# Shaping a helical minibinder against a Symmachiella lipoprotein

The surface covered in this study belongs to a lipoprotein from Symmachiella, whose sequence here may represent a single domain. It combines loops bearing leucine, proline and glutamine side chains, a short piece of strand, an acidic helical patch and a hydrophobic stretch near the N-terminus. A 74-residue minibinder lies across it on two helices. All structures and binding effects described here come from computation rather than experiment.

Target sequence: MKVKNLIVLASLIVSLTGCAHFGQQHITWTDVQETAVVKFHDGTAYKNIIRIPVTVEWIAGDSLQVLDFDATYKNKVIEVTGEMRLPDDRIPAEKELIVYTDGSHPDVITIVYKNPNGETQVIQDIAIE

Starting binder: SSEAERERRERVRELEELQRKLIRRFVELTRELIEALRAGGEASEKEVAKLIRQIKRNAFFIGETQRRIAAAAQ

Co-folded model of the target and the binder:
């Protein structure tokens, strides 16, 4: 058995010692991209609401988790966070983000993702119709 | 009520099936990790890091299914 393999196995065992208290896991944008192809589509605005369709195509072919996004509009930017949870037929996966504005917004809005460590990164721009 | 108990048993069965799928994927990911470690090289290092992240997340949800199954048994 190679020492490198033993070190990796020991790391996995340590990582499995864990927090039994979490029902869901907040994740990085890298984790999202490794799990699914996610697209935020051009949004539509009505009064103080912008609706943004979201598509999620799982890389593994079947969903053993659900990917939920939360979004807020601030400083002319849409800030998104993501979490994974166990699937539950009573709580279907989100297909649309809804953000609230003061009734005004740019024609093109930048979407940033906020990682669990608080750092943000730009992931795409969308048009608002 | 008997309807509530029936629904509870159905949820437990669903959690158990999901847990079996998660365990199967854990085994598959572990096999892939061993293969990536044997291959070596720079491209293999990125694949190893990705697999470790996926294994950790998979293990977390195996634990979560177990907690929910145990809670439903009470």
């Amino acid at each position: 058995m190679k020492v490198k393999n033993l070190i990796v196995l020991a790391s996995l065992i340590v990582s499995l010692t864990g927090c039994a208290h979490f029902g869901q896991q907040h994740i990085t944008w890298t984790d999202v991209q490794e799990t699914a192809v996610v697209k935020f589509h051009d949004g539509t605005a009505y009064k103080n609401i912008i609706r943004i369709p979201v598509t999620v195509e799982w890389i593994a072919g079947d969903s053993l988790q659900v990917l939920d996004f939360d979004a807020t509009y601030k400083n002319k930017v849409i800030e998104v966070t993501g979490e994974m949870r166990l699937p539950d037929d009573r709580i279907p996966a989100e297909k649309e983000l809804i953000v609230y504005t003061d009734g005004s917004h740019p024609d093109v809005i930048t979407i940033v993702y906020k990682n669990p460590n608080g750092e943000t990164q730009v992931i795409q721009d969308i048009a608002i119709e | 009520s008997s309807e509530a108990e029936r629904e509870r048993r159905e949820r437990v069965r669903e959690l158990e099936e999901l847990q079996r799928k998660l365990i199967r994927r854990f085994v598959e990911l572990t096999r892939e990790l061993i293969e990536a470690l044997r291959a070596g090289g720079e491209a293999s290092e990125k694949e190893v890091a990705k697999l470790i992240r996926q294994i950790k997340r998979n293990a977390f949800f195996i634990g979560e299914t177990q907690r929910r199954i145990a809670a439903a048994a009470q």

Each mutant is made from, and compared with, the working design, meaning the best binder so far. Mutations are always in the binder.

## 1. L37M, K56V and F61Y

With L37M, K56V and F61Y, predicted affinity is much lower, and the starting design stays. No reliable binding pose emerges. In the starting complex, binder L37 rests on target K4, N5 and V8, and binder K56 on target S15. Binder F61 lies against target Q65, M84, R85 and L86, where an added hydroxyl might be hard to accommodate, although any of the mutations could be responsible.

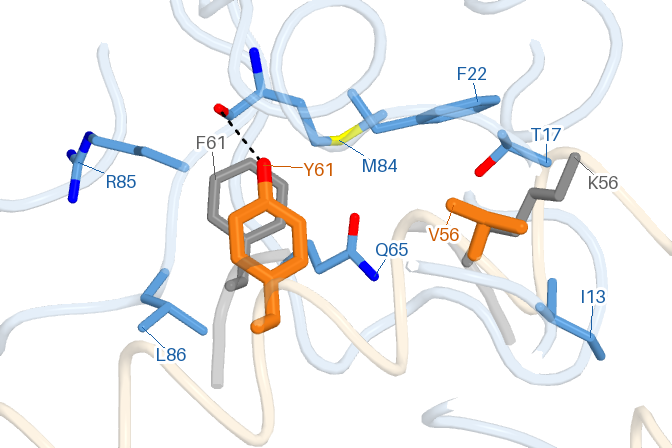
F61Y and K56V near target F22, Q65, M84, R85 and L86, with old side chains gray, new ones orange and target residues blue. The close-ups each come from a single predicted structure, whose polar contacts are dashed; the text goes by what most predictions agree on, which may be fewer bonds.

## 2. R25Q, F26I and F60L

Combining R25Q, F26I and F60L also lowers predicted affinity sharply, and the mutant is discarded without a dependable pose. Binder R25 and F26, on the first helix, originally only graze the target, whereas F60, on the second, lies against target Q24 and Q25. Losing aromatic surface could weaken the interface or the binder's own packing.

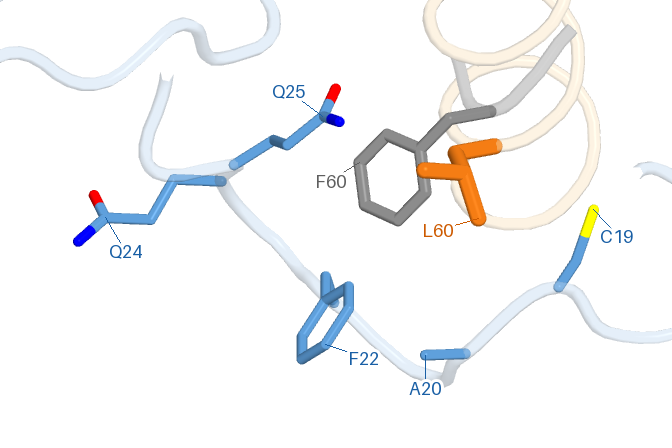
F60L beside target F22, Q24 and Q25.

## 3. K56N and F60E

Predicted affinity is lower for K56N with F60E, so neither is kept. Binder position 56 loses target S15, and the glutamate at 60 gives up target Q24 and Q25, merely brushing H21 and F22. Binder R57 gains hydrogen bonds to target Q25 and Q65, but binder L18 and T65 lose target L64 and L86, respectively. The new polar contacts apparently fail to repay the lost packing.

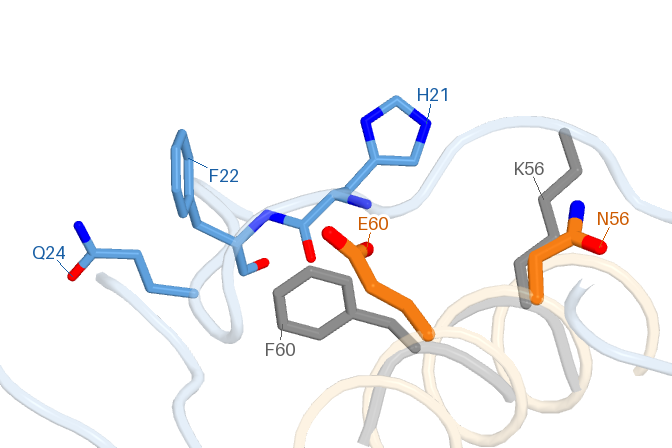
F60E and K56N near target H21, F22 and Q24, with the old binder superposed on the new pose.

## 4. F60R, F61M and E64Q

F60R, F61M and E64Q together give much lower predicted affinity and are dropped. The model cannot place this binder with confidence. Flexible chains replace the neighbouring rings of binder F60 and F61, while position 64, previously against target G23 and L86, loses its charge. The rings may supply a shape that such chains cannot.

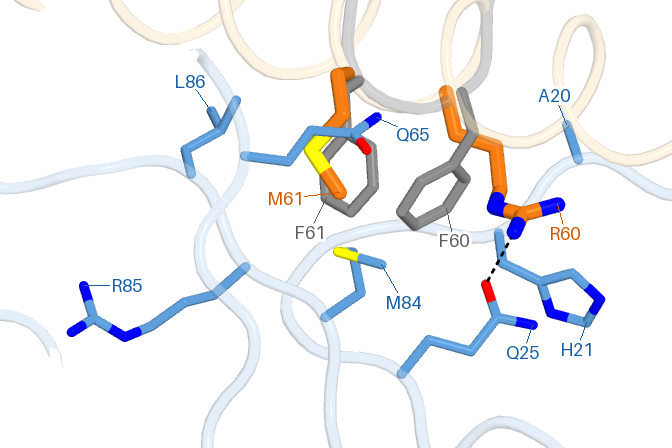
F61M and F60R near target Q25, Q65, M84, R85 and L86.

## 5. E32Q, T65N and R67K

The mutant carrying E32Q, T65N and R67K has higher predicted affinity and becomes the working design. Binder position 32 has no stable target contact either way, position 65 stays against target L86, and position 67 loses a faint contact with target H21. Elsewhere, binder R68 gains a hydrogen bond to the backbone of target P87, while binder A59 leaves target L16 and binder F60 leaves target Q24 and Q25. The new bond may explain the gain, but no single mutation can be credited.

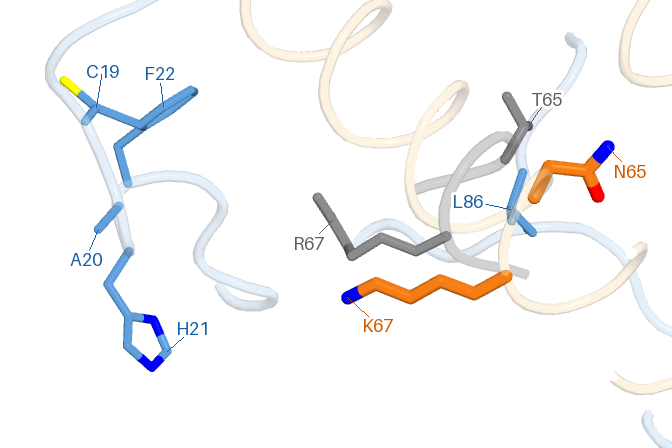
T65N and R67K near target H21, F22 and L86.

## 6. R25E, F60Y and F61I

Predicted affinity falls steeply with R25E, F60Y and F61I, leaving the working design in place. No trustworthy pose is found. Beforehand, binder R25 rests on target L64, and binder F60 only skims target G23. Binder F61 still covers the patch around target M84 and L86, which a shorter, branched isoleucine would probably fill less well.

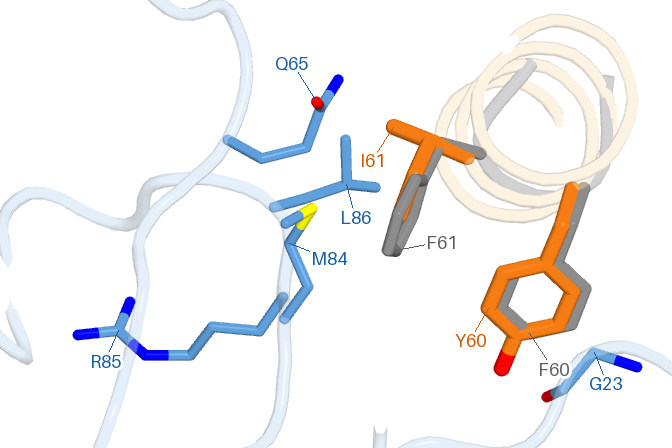
F61I and F60Y near target G23, Q65, M84 and L86, with the mutant superposed on the earlier design's pose.

## 7. L37V, K56T and F61I

L37V, K56T and F61I yield much lower predicted affinity and are not retained. Again the pose is unresolved. In the working design, binder L37 meets target N5 and V8, and binder K56 meets target S15 and F22. All the replacements are β-branched, which helices generally disfavor. The recurring loss of binder F61 is also suspect, though it never changes alone.

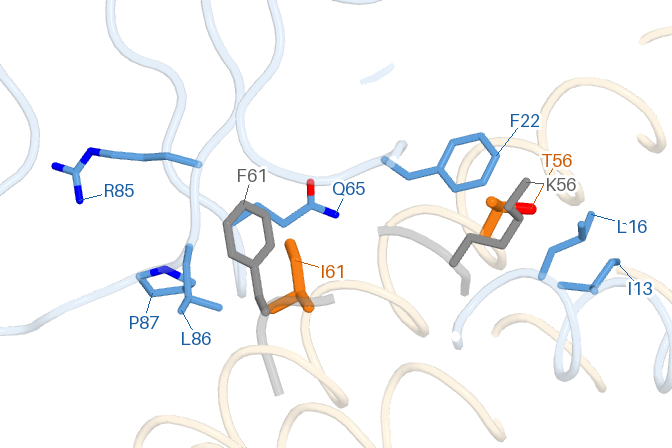
F61I and K56T near target F22, Q65, R85 and L86.

## 8. L15Y and I52T

Introducing L15Y and I52T raises predicted affinity, and both are carried forward. Binder position 15 makes no lasting target contact as either residue. At binder position 52, isoleucine sits against target L12, whereas threonine only grazes target V8 and L12. These contacts do not explain the improvement.

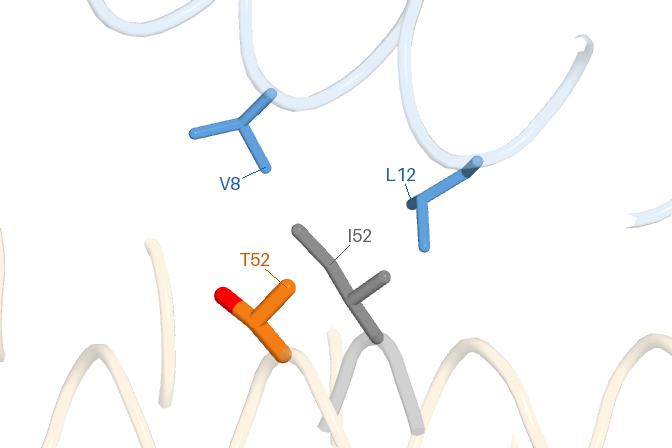
I52T beside target V8 and L12.

## 9. L37N and E64R

Predicted affinity is essentially unchanged by L37N and E64R, and the working design stands. Binder position 37 loses a marginal contact with target N5. Binder E64 hydrogen-bonds to the backbone of target G23, while its arginine replacement only brushes target L86. Binder F26 gains packing against target I13, so either the hydrogen bond is dispensable or its loss is offset.

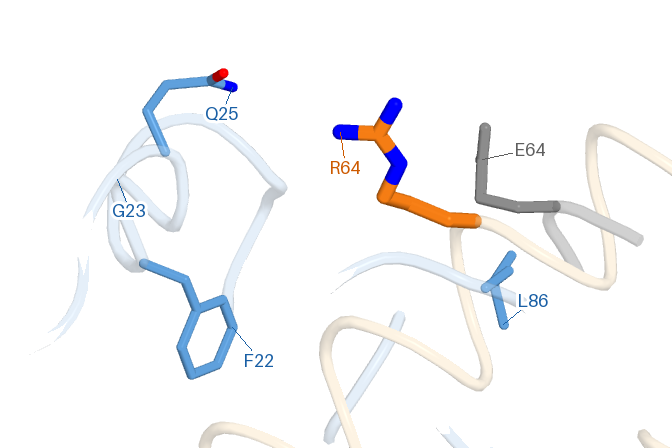
E64R near target F22, G23, Q25 and L86.

## 10. K50R, R53D and A59F

For K50R, R53D and A59F, predicted affinity is lower, and the set is rejected. Binder positions 50 and 59 keep their respective contacts with target E34 and L16. Binder R53, however, forms salt bridges with target D31 and E34, and aspartate makes no stable contact there. Placing an acid opposite acids is the likeliest cause. The pose also shifts: binder R57 leaves target M84 and binder E64 loses its hydrogen bond, while new contacts appear along the binder's first helix.

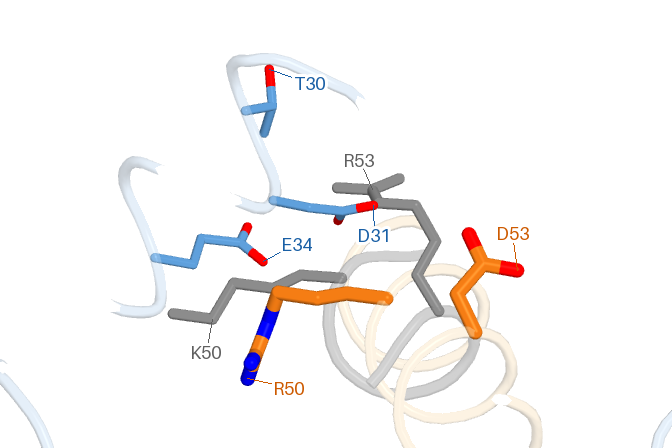
R53D and K50R facing target T30, D31 and E34.

## 11. L18F, L22V and K56L

L18F, L22V and K56L lower predicted affinity and are set aside. At binder position 18, phenylalanine keeps target L64 and P87 and additionally reaches L86. Binder V22 still meets target L64, but position 56 loses target L12. The ring may fit less comfortably than leucine, or the other mutations may outweigh its added reach.

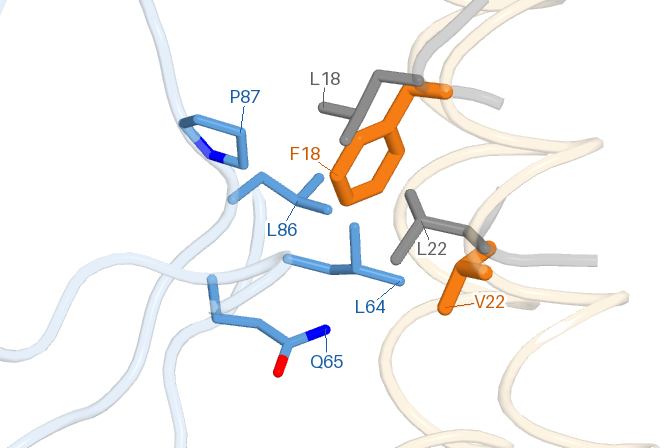
L18F and L22V beside target L64, Q65, L86 and P87.

## 12. E14R, L22M and A71V

Predicted affinity is higher with E14R, L22M and A71V, which all enter the working design. Binder E14 sits close to the like charge of target D89; arginine instead lies against that residue and forms a salt bridge. Binder M22 keeps target L64 and extends to L86. Binder V71 meets target F22, where alanine had no stable contact. Each change plausibly helps, through charge pairing or hydrophobic burial, but their shares are unknown.

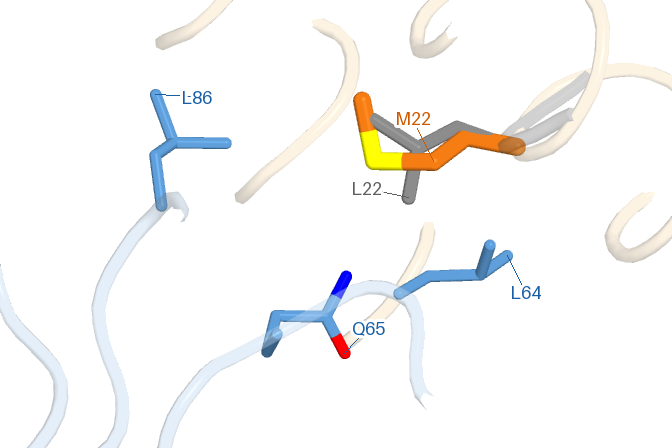
L22M near target L64, Q65 and L86, with the old binder superposed on the new pose.

## 13. L18M and R57Y

The pair L18M and R57Y gives much lower predicted affinity and is not adopted. Binder M18 retains target P87 but loses L64. Binder Y57 keeps target M84, adds packing on Q25, I27 and D31, and hydrogen-bonds to D31, yet it forfeits the arginine's salt bridge with that aspartate. Broader contact seems a poor exchange for the charge pair and the leucine packing.

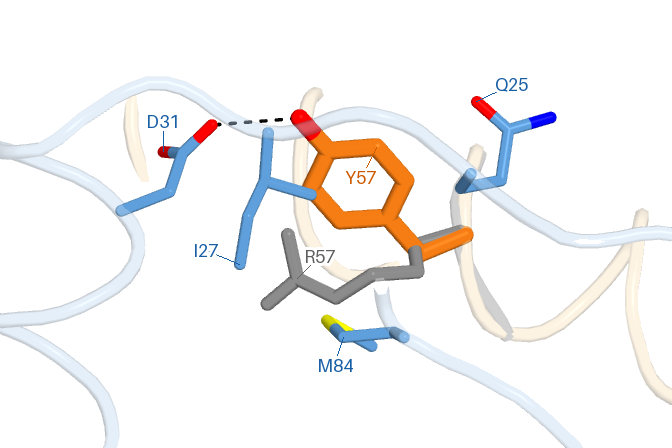
R57Y among target Q25, I27, D31 and M84, with the old binder superposed on the new pose.

## 14. L18F and E64I

With L18F and E64I, predicted affinity is far lower, so the working design is unchanged. Binder F18 again adds target L86 to L64 and P87. Binder I64 also settles on target L86, abandoning the packing and backbone hydrogen bond at G23, and binder R68 loses target F22. Since mutant 9 tolerates losing that bond, crowding around target L86 may be the better explanation.

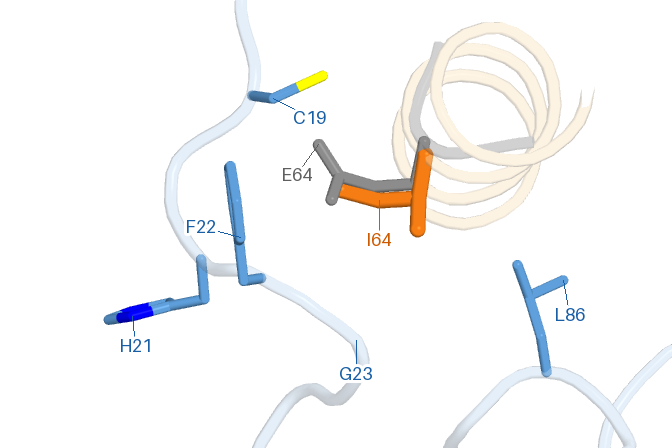
E64I near target F22, G23 and L86, with the old binder superposed on the new pose.

## 15. L18R, R25M and N58L

L18R, R25M and N58L reduce predicted affinity greatly, and none is kept. Binder R18 retains target P87 but trades packing on L64 for hydrogen bonds to the backbone of S63 and L64. Binder M25 stays on target L64, and position 58 remains only loosely in touch with the target. A charge at this hydrophobic contact probably carries a desolvation cost.

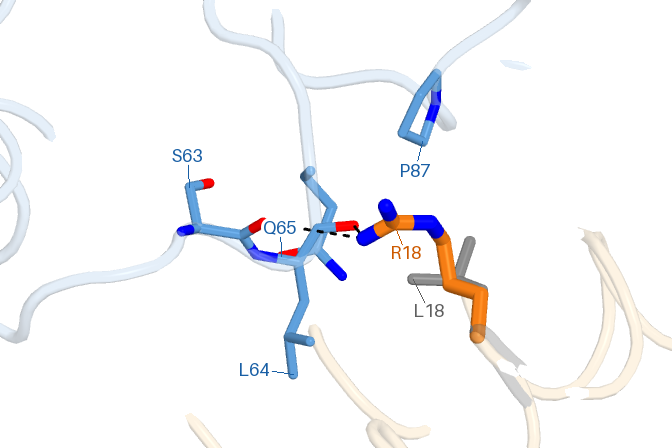
L18R near target S63, L64, Q65 and P87, with the old binder superposed on the new pose.

## 16. K21I and K50W

Predicted affinity is lower for K21I with K50W, and the working design is retained. Binder position 21 still rests on target L64, and position 50 on target E34, so the contacts alone do not explain the decline. Removing positive charge, particularly beside target E34, may contribute.

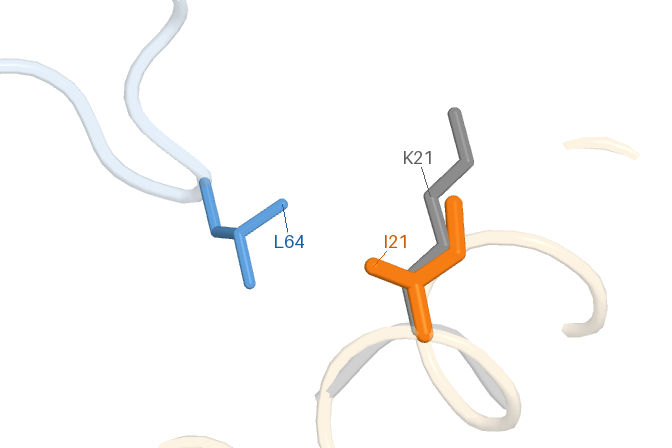
K21I beside target L64, with the old binder superposed on the new pose.

## The final design and what the target favors

The best design is mutant 12, which accumulates E14R, L15Y, L22M, E32Q, I52T, T65N, R67K and A71V. Its interface is confidently modelled, and its predicted affinity is much higher than at the start.

Final binder: SSEAERERRERVRRYEELQRKMIRRFVELTRQLIEALRAGGEASEKEVAKLTRQIKRNAFFIGENQKRIAVAAQ

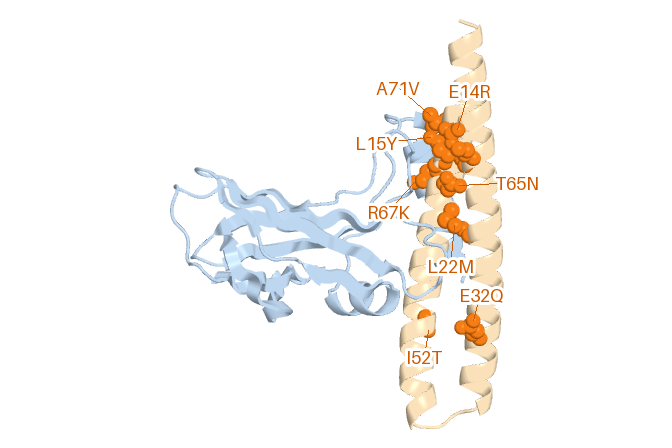
The final complex, with the target pale blue, the binder pale orange and side chains that differ from the start as orange spheres.

Because the mutations come in groups, preferences at single positions remain inferences. The predictions favor a hydrophobic centre, with binder F61 against target Q25, Q65, M84, R85 and L86, binder L18 against target L64 and P87, and binder M22 spanning target L64 and L86. Binder F60 lies alongside, on target G23 and Q25. Every mutant replacing binder L18, F60 or F61 has lower predicted affinity.

Around this centre, the predictions favor positive side chains facing target acids: binder R53 at D31 and E34, R57 at D31, R14 at D89, and perhaps K50 at E34. Binder R68 and E64 hydrogen-bond to the backbone of target P87 and G23, respectively, though the latter bond appears negotiable. Binder V71 adds a small hydrophobic contact with target F22.

The changes to avoid, on these predictions, are removing the binder's paired phenylalanines, exchanging leucine at position 18 for a bulkier, more flexible or charged residue, and presenting acidic or neutral side chains where arginine pairs with target D31 and E34.